The target is a bacterial PPC domain-containing protein.

Target sequence: MKGAWFKSCENGRRFILKISQGENIHESLKNFAKEADVKNAMLVSAVGSVTDVRFRGIKTGATLPLTNARMTIHQMAGPLELLGLSGNIFPDENDEADVHLHTMVSKASGEVFGGHLFDAKVFASCELVVTEIIVSGIERHLSKSAGTTTIFIEDK

Starting binder: DEIEVDYIDGDNEITVTITDDDDGDGDDDVEVVVEFHRDDKDMTPEEKAAFIARAIEIAKEVLEELN

All structures and effects on binding described here were computed, and none has been tested by experiment.

The thing to know about the first round, E4D with D6H, is that it left predicted binding about where it was. Both positions lay on the binder's first strand, whose backbone paired with target I73 and Q75. The shorter D4 gave up packing and hydrogen bonding with target T72 but formed a salt bridge with target K59. H6 kept the aspartate's hydrogen bond to target H74 and added packing against it, while binder D11 lost its salt bridge to target K107. Gains and losses may have cancelled, and the starting binder remained the working design.

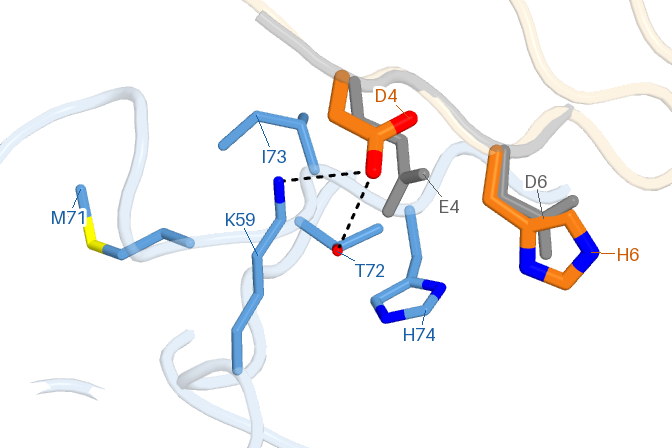
E4D and D6H near target K59, T72, I73 and H74, with old side chains in gray, new ones in orange and target residues in blue. In every panel, a dashed line is a polar contact in that particular model; the description keeps to bonds found in a majority of the models.

Consider next E4R, G10R and E65R, which together made predicted binding far worse. Before the change, binder E4 had rested against target K59, the backbone of loop residue G10 had hydrogen bonded to target K107, and E65 on the helix had formed a salt bridge with target R54. Each arginine thus went in beside a positive charge. Repulsion was a likely cause, but the binder could not be placed reliably, so no new contacts could be read. The set was dropped.

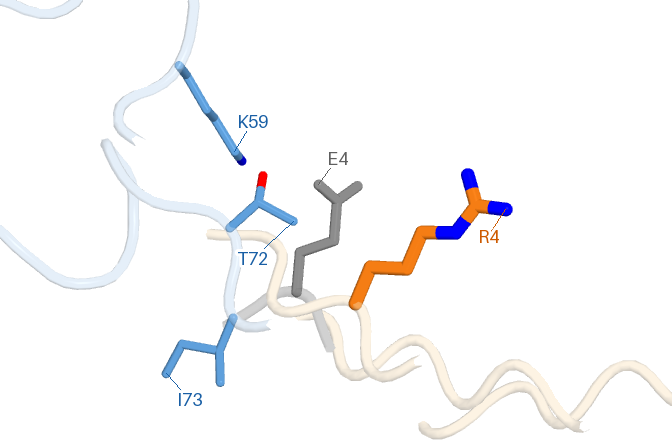
E4R with target K59, T72 and I73.

A binder carrying E4L and E61D underperformed the working design in predicted binding and was set aside. L4 still packed on target T72, but leucine could not hydrogen bond to that side chain, and it lost contact with target K59. On the helix, D61 preserved the salt bridge to target R54, whereas binder D11 lost its own to target K107. The missing polar contacts offered a plausible explanation.

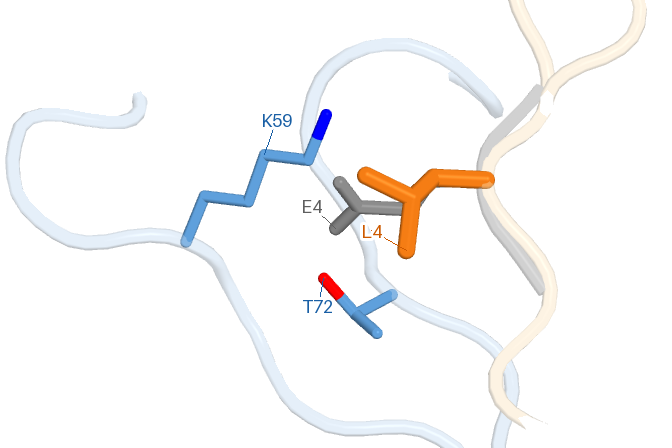
E4L with target K59 and T72.

The following round examined D6H with D39L. Predicted binding was enhanced, and this became the working design. H6 again laid its ring against target H74 while keeping the hydrogen bond to it and the strand pairing. Loop position 39 made no lasting contact with the target as either residue. The gain came although binder D11 lost its salt bridge to target K107 and binder L66 its packing on target I73. The added ring contact may have helped, but D6H had brought no gain alongside E4D, so the credit belonged to the pair.

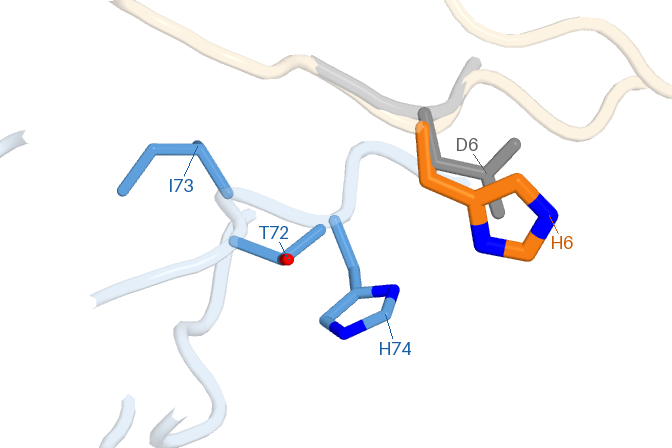
D6H with target T72, I73 and H74.

With E61Q and L66I, the binder was predicted to be comparable to the working design, which stayed in place. Both substitutions lay on the helix. Removing the charge at 61 reduced a salt bridge with target R54 to a glancing contact, and I66 packed on target N68 as leucine had. That bridge appeared dispensable, perhaps because binder E65 also paired with the same arginine.

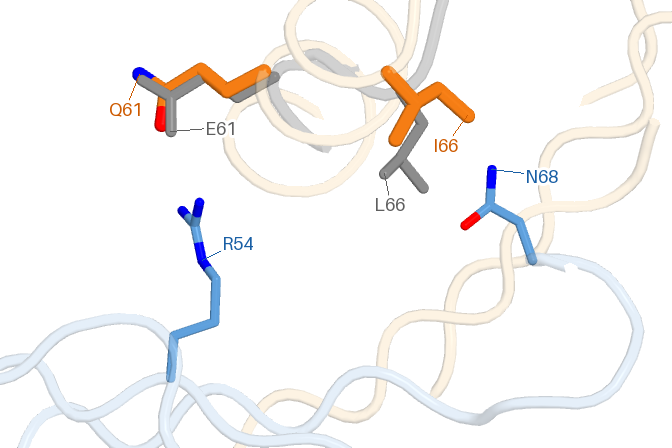
L66I and E61Q with target R54 and N68.

The thing to know about E2Y, H6Y and I58Q is that they weakened the predicted interaction. Y6 maintained the strand pairing but lost both the hydrogen bond and the packing with target H74, so another aromatic ring did not stand in for histidine. On the helix, Q58 only brushed target Q75, where isoleucine had packed. Binder E4, G10 and E61 also lost contacts with target K59, K107 and R54, respectively. These losses apparently outweighed the new contacts of Y2 with target N68 and A69, and of binder V5 and L66 with target I73. None of the substitutions was kept.

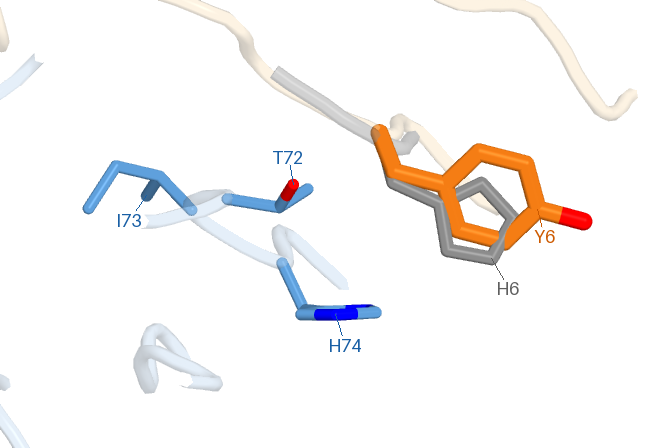
H6Y with target T72, I73 and H74.

Consider E4L with G10K, which also worsened predicted binding and was discarded. In the working design, E4 had a salt bridge to target K59 and a hydrogen bond to target T72. Leucine packed on both residues but could supply neither polar interaction. K10 lost the backbone hydrogen bond that glycine had made to target K107, possibly through like-charge repulsion or a change in the loop's shape.

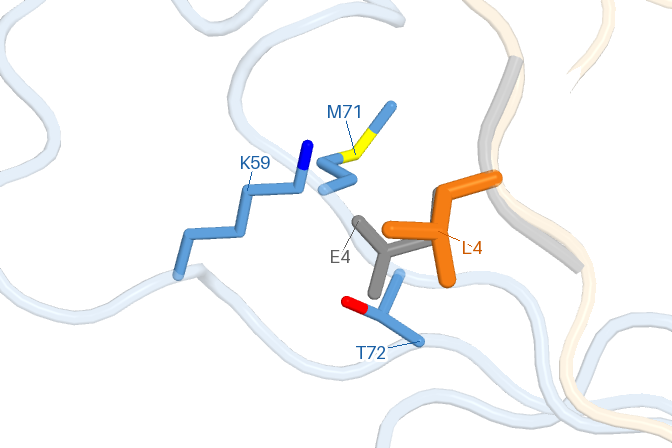
E4L with target K59, M71 and T72.

A version carrying E2M and I3L, near the start of the first strand, matched the working design in predicted binding. Where glutamate had only grazed the target, M2 packed on target A69 and formed a backbone hydrogen bond with it. Position 3 stayed at the fringe, lightly touching target N68 and now I73. Extending the pairing at this end brought no evident benefit, and the pair was not adopted.

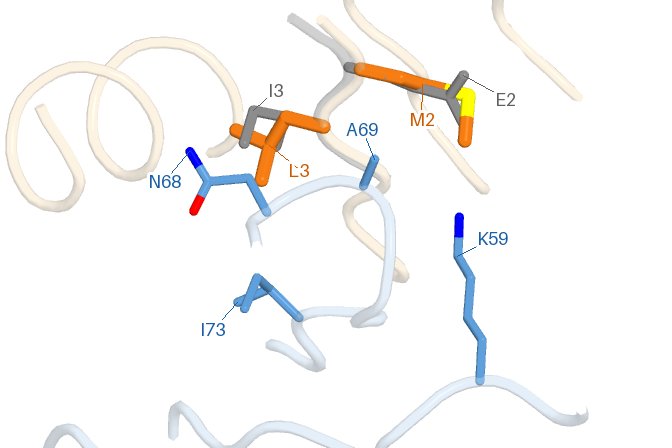
E2M and I3L with target K59, N68, A69 and I73.

Next, E4T, F36V and V62I were examined together. Predicted binding was enhanced, and all three entered the working design. T4 packed on target K59 and T72 and hydrogen bonded to K59, replacing glutamate's salt bridge to K59 and hydrogen bond to T72. Threonine's branched side chain also generally favors a strand. On the helix, I62 packed on target R54 and I73 as valine had, with an extra carbon that may have filled the space better. Position 36, on the third strand, stayed clear of the target. Binder I58 lost its packing on target Q75 and binder E61 its bridge to R54, so the contacts did not fully explain the gain, nor could any one substitution claim it.

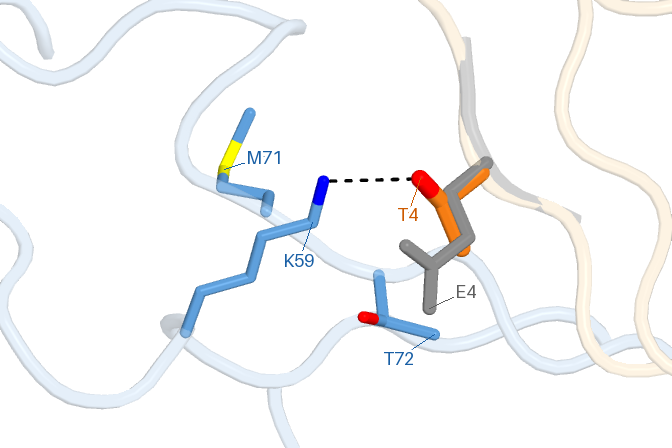
E4T with target K59, M71 and T72.

With I8V and D21P, predicted binding was comparable to that of the new working design, which was retained. On the first strand, I8 had paired through its backbone with target Q75 and A77 and packed on target M76 and F113. The smaller valine kept all of this except the contact with F113, which suggested that M76 was the more important packing partner. Loop position 21 had no stable contact before or after.

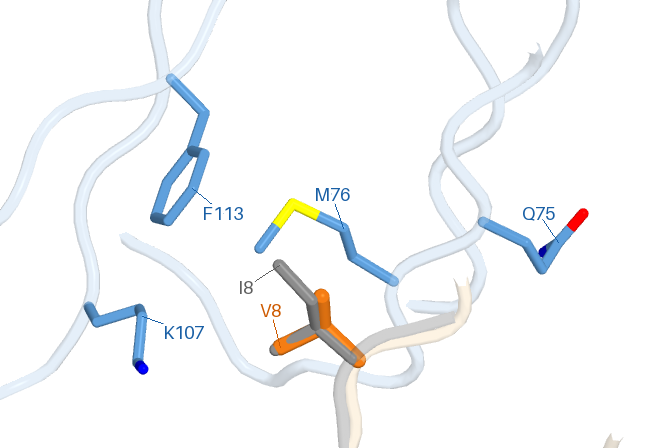
I8V with target Q75, M76, K107 and F113.

The thing to know about I8W with R38A is that it weakened the modeled interaction and was not kept. Tryptophan still packed on target M76 but lay against target L80 and K107 in place of F113. Binder D9 lost its packing on target A77, G10 its hydrogen bond to K107, and T4 its packing on target K59, as though the large ring had displaced the strand. R38A, on the third strand, removed a positive charge near K107, but any relief from repulsion was not enough to compensate.

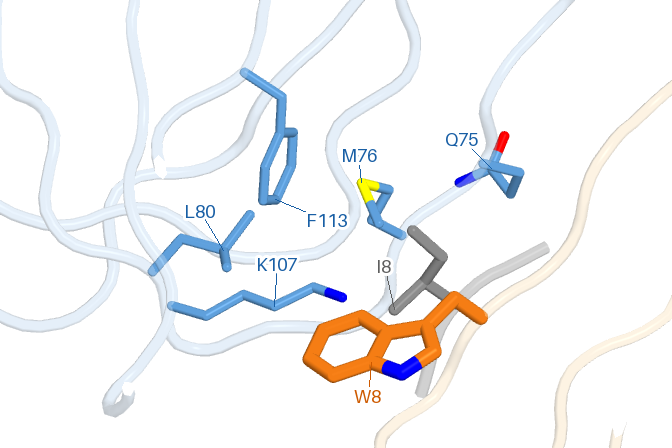
I8W with target Q75, M76, L80, K107 and F113.

Consider I8V combined with E35K and L63F, which left predicted binding essentially unchanged. V8 again held target M76 and released F113, while binder I3 picked up packing on target N68. Neither position 35 on the third strand nor position 63 on the helix engaged the target, consistent with the tolerance of a reversed charge and a larger side chain there. The working design stood.

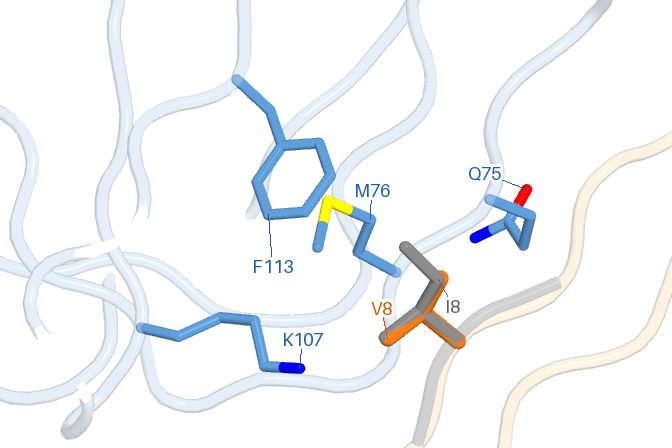
I8V with target Q75, M76, K107 and F113.

A binder carrying I8V and D25F likewise matched the working design in predicted binding without replacing it. Valine made the same reduced contact, packing on target M76 alone, and binder I58 regained its packing on target Q75. The phenylalanine at loop position 25 found no steady partner on the target, so it added hydrophobic surface without adding interface.

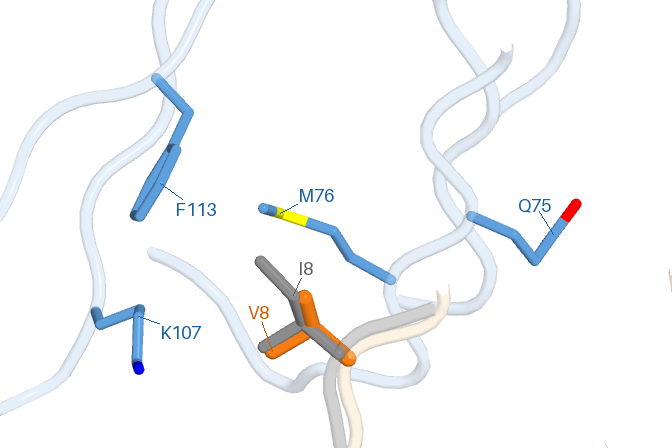
I8V with target Q75, M76, K107 and F113.

Another round examined I3Y, V5L and I62Q. Predicted binding was diminished, and the set was dropped. On the first strand, Y3 packed on target I73 as isoleucine had, and L5 made fuller contact with it than valine. On the helix, however, Q62 exchanged packing on target R54 and I73 for a hydrogen bond to target Q75. Binder E65 lost its bridge to R54, and G10 its bond to target K107. A polar group was probably a poor replacement for the hydrocarbon that had covered I73 and the arginine's stem.

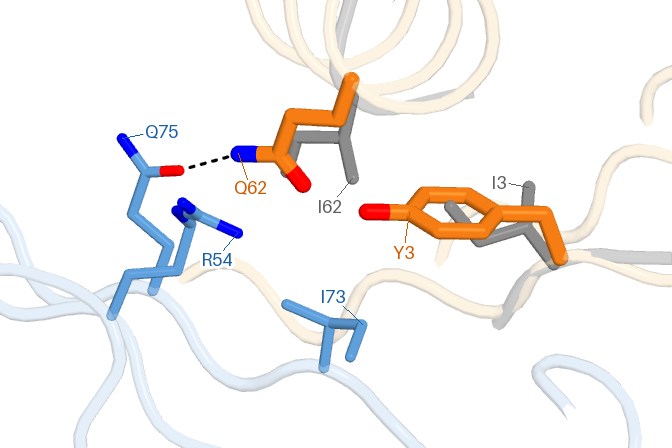
I62Q and I3Y with target R54, I73 and Q75.

With E2L, I62D and L66Y, the binder was predicted to be weaker than the working design and was passed over, despite several new contacts. D62 formed a salt bridge with target R54, and Y66 hydrogen bonded to target R54 and N68 while packing on target R54, I73 and F118. Binder D1 took over the bridge to target K59 that E2 had made in this working design, and binder N67 bonded to N68. Against this, the packing at 62 was gone, as was the bond from binder G10 to target K107. As with glutamine, the result suggested that a polar contact at 62 did not repay the loss of a hydrophobic one.

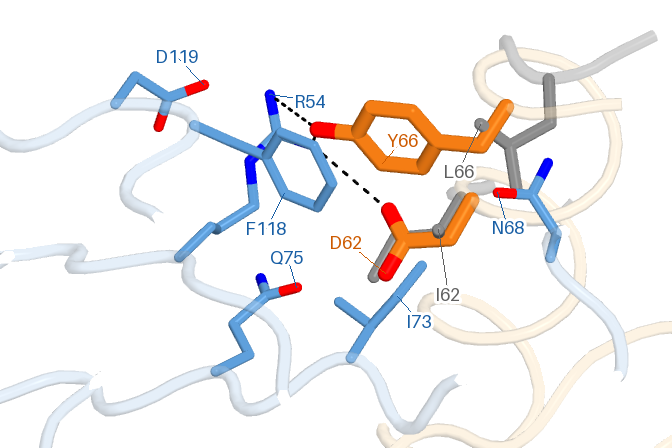
L66Y and I62D with target R54, N68, I73, Q75 and F118.

The thing to know about I8V, M43A and E46A is that they made little difference to the predicted interaction. V8 preserved the strand pairing and packed on target M76, this time touching target K107 in place of F113. The alanines, at 43 in a loop and 46 on the helix, trimmed side chains that had no regular contact with the target. Nothing was carried forward.

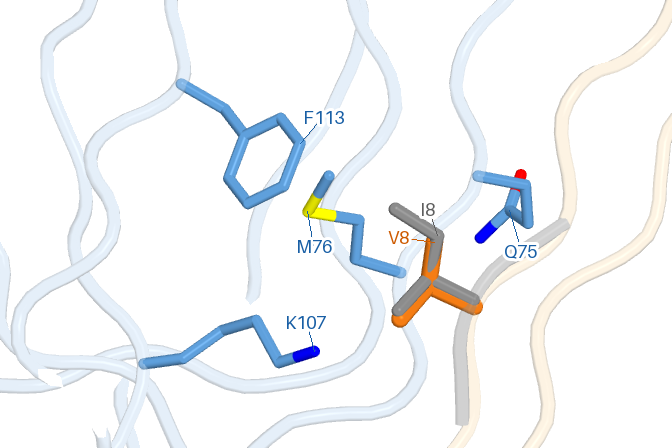
I8V with target Q75, M76, K107 and F113.

Consider I8V with E13Q, which left predicted binding much the same and the working design unaltered. V8 once more packed on target M76 without F113. Q13, on the second strand, came within grazing distance of target K107, E111 and F113. Binder D11 recovered its salt bridge to K107 and binder I58 its packing on target Q75, with no net gain, which suggested that both contacts were peripheral.

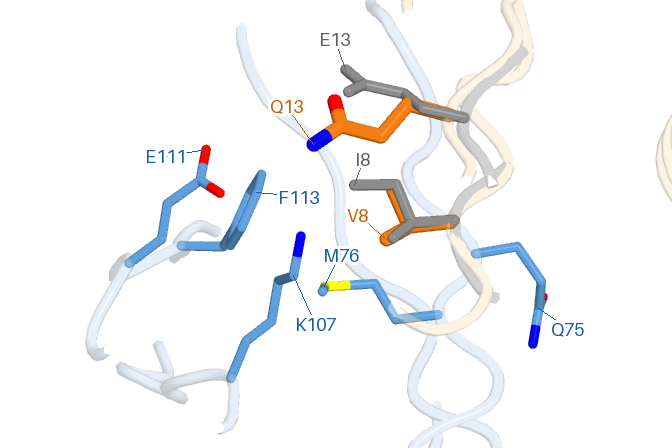
I8V and E13Q with target Q75, M76, K107, E111 and F113.

A binder carrying I3T, Y7N and L66I fell far below the working design in predicted binding and was rejected. T3 lost the packing of isoleucine on target I73, and N7 hardly reached target Q75, against which tyrosine had rested. Binder G10 also lost its bond to target K107. I66 still packed on target N68 and had been tolerated earlier alongside E61Q. Suspicion therefore fell on the smaller, more polar residues in the first strand, though their effects could not be separated.

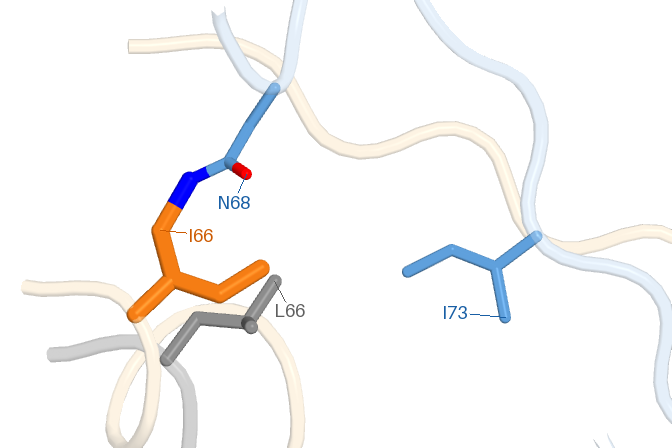
L66I with target N68 and I73.

I8S was then examined with D11Q. Predicted binding was diminished, and neither was retained. Serine kept the backbone bonds to target Q75 and A77 but packed on neither target M76 nor F113, and Q11 lost the loop's faint contact with target K107. Binder H6 and G10 lost their hydrogen bonds to target H74 and K107, and D9 its packing on A77. Given the tolerance for valine, this suggested that position 8 needed enough hydrophobic bulk to hold M76 and steady the strand around it.

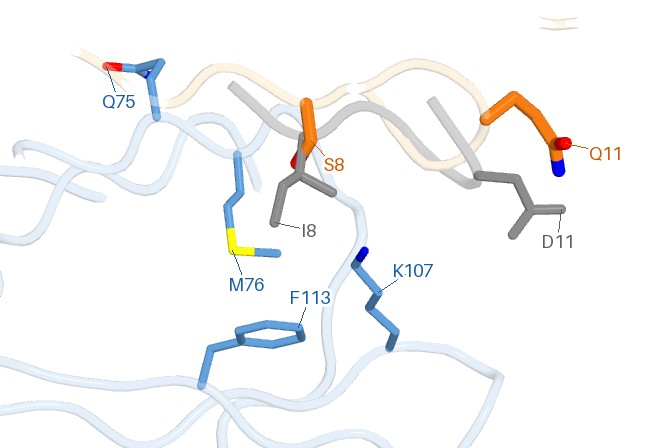
I8S and D11Q with target Q75, M76, K107 and F113.

The best design overall carried E4T, D6H, F36V, D39L and V62I. It was predicted to bind far better than the starting binder, with a confidently modeled interface.

Final binder: DEITVHYIDGDNEITVTITDDDDGDGDDDVEVVVEVHRLDKDMTPEEKAAFIARAIEIAKEILEELN

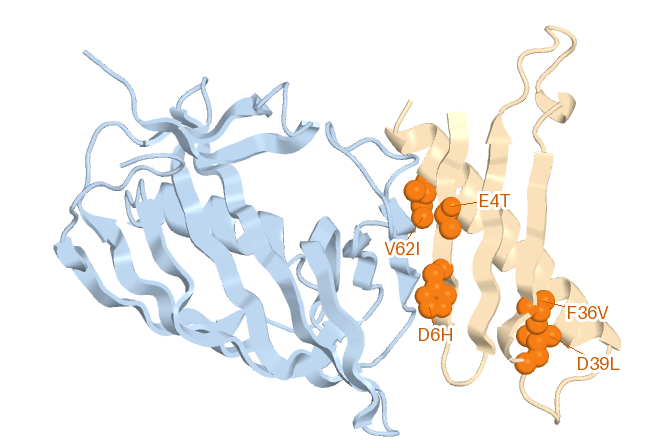
The final complex, with the target in pale blue, the binder in pale orange and side chains that differ from the start as orange spheres.

The predictions favored a binder whose first strand paired, through the backbone of positions 4, 6 and 8, with target I73, Q75 and A77. Along that strand they favored a side chain able to hydrogen bond at 4, with threonine facing target K59 and T72, and histidine at 6 against target H74. Position 8 called for a medium-sized branched hydrophobe, isoleucine or valine, on target M76. Isoleucine at 3 and tyrosine at 7 supplied packing on target I73 and Q75, and glycine at 10 offered its backbone to target K107. On the helix, the favored arrangement was a hydrophobe at 62 against target R54 and I73, glutamate at 65 paired with R54, and leucine or isoleucine at 66 on target N68.

Because substitutions came in groups, these preferences remained inferences, as did the things to avoid. Designs were predicted to bind less well with new positive charges facing target R54, K59 and K107, leucine at 4, tyrosine at 6, tryptophan or serine at 8, a polar residue at 62, or small polar residues at 3 and 7 together. The salt bridges from binder positions 11 and 61 appeared expendable, while the predictions favored keeping a well-fitted strand and the hydrophobic packing beside it.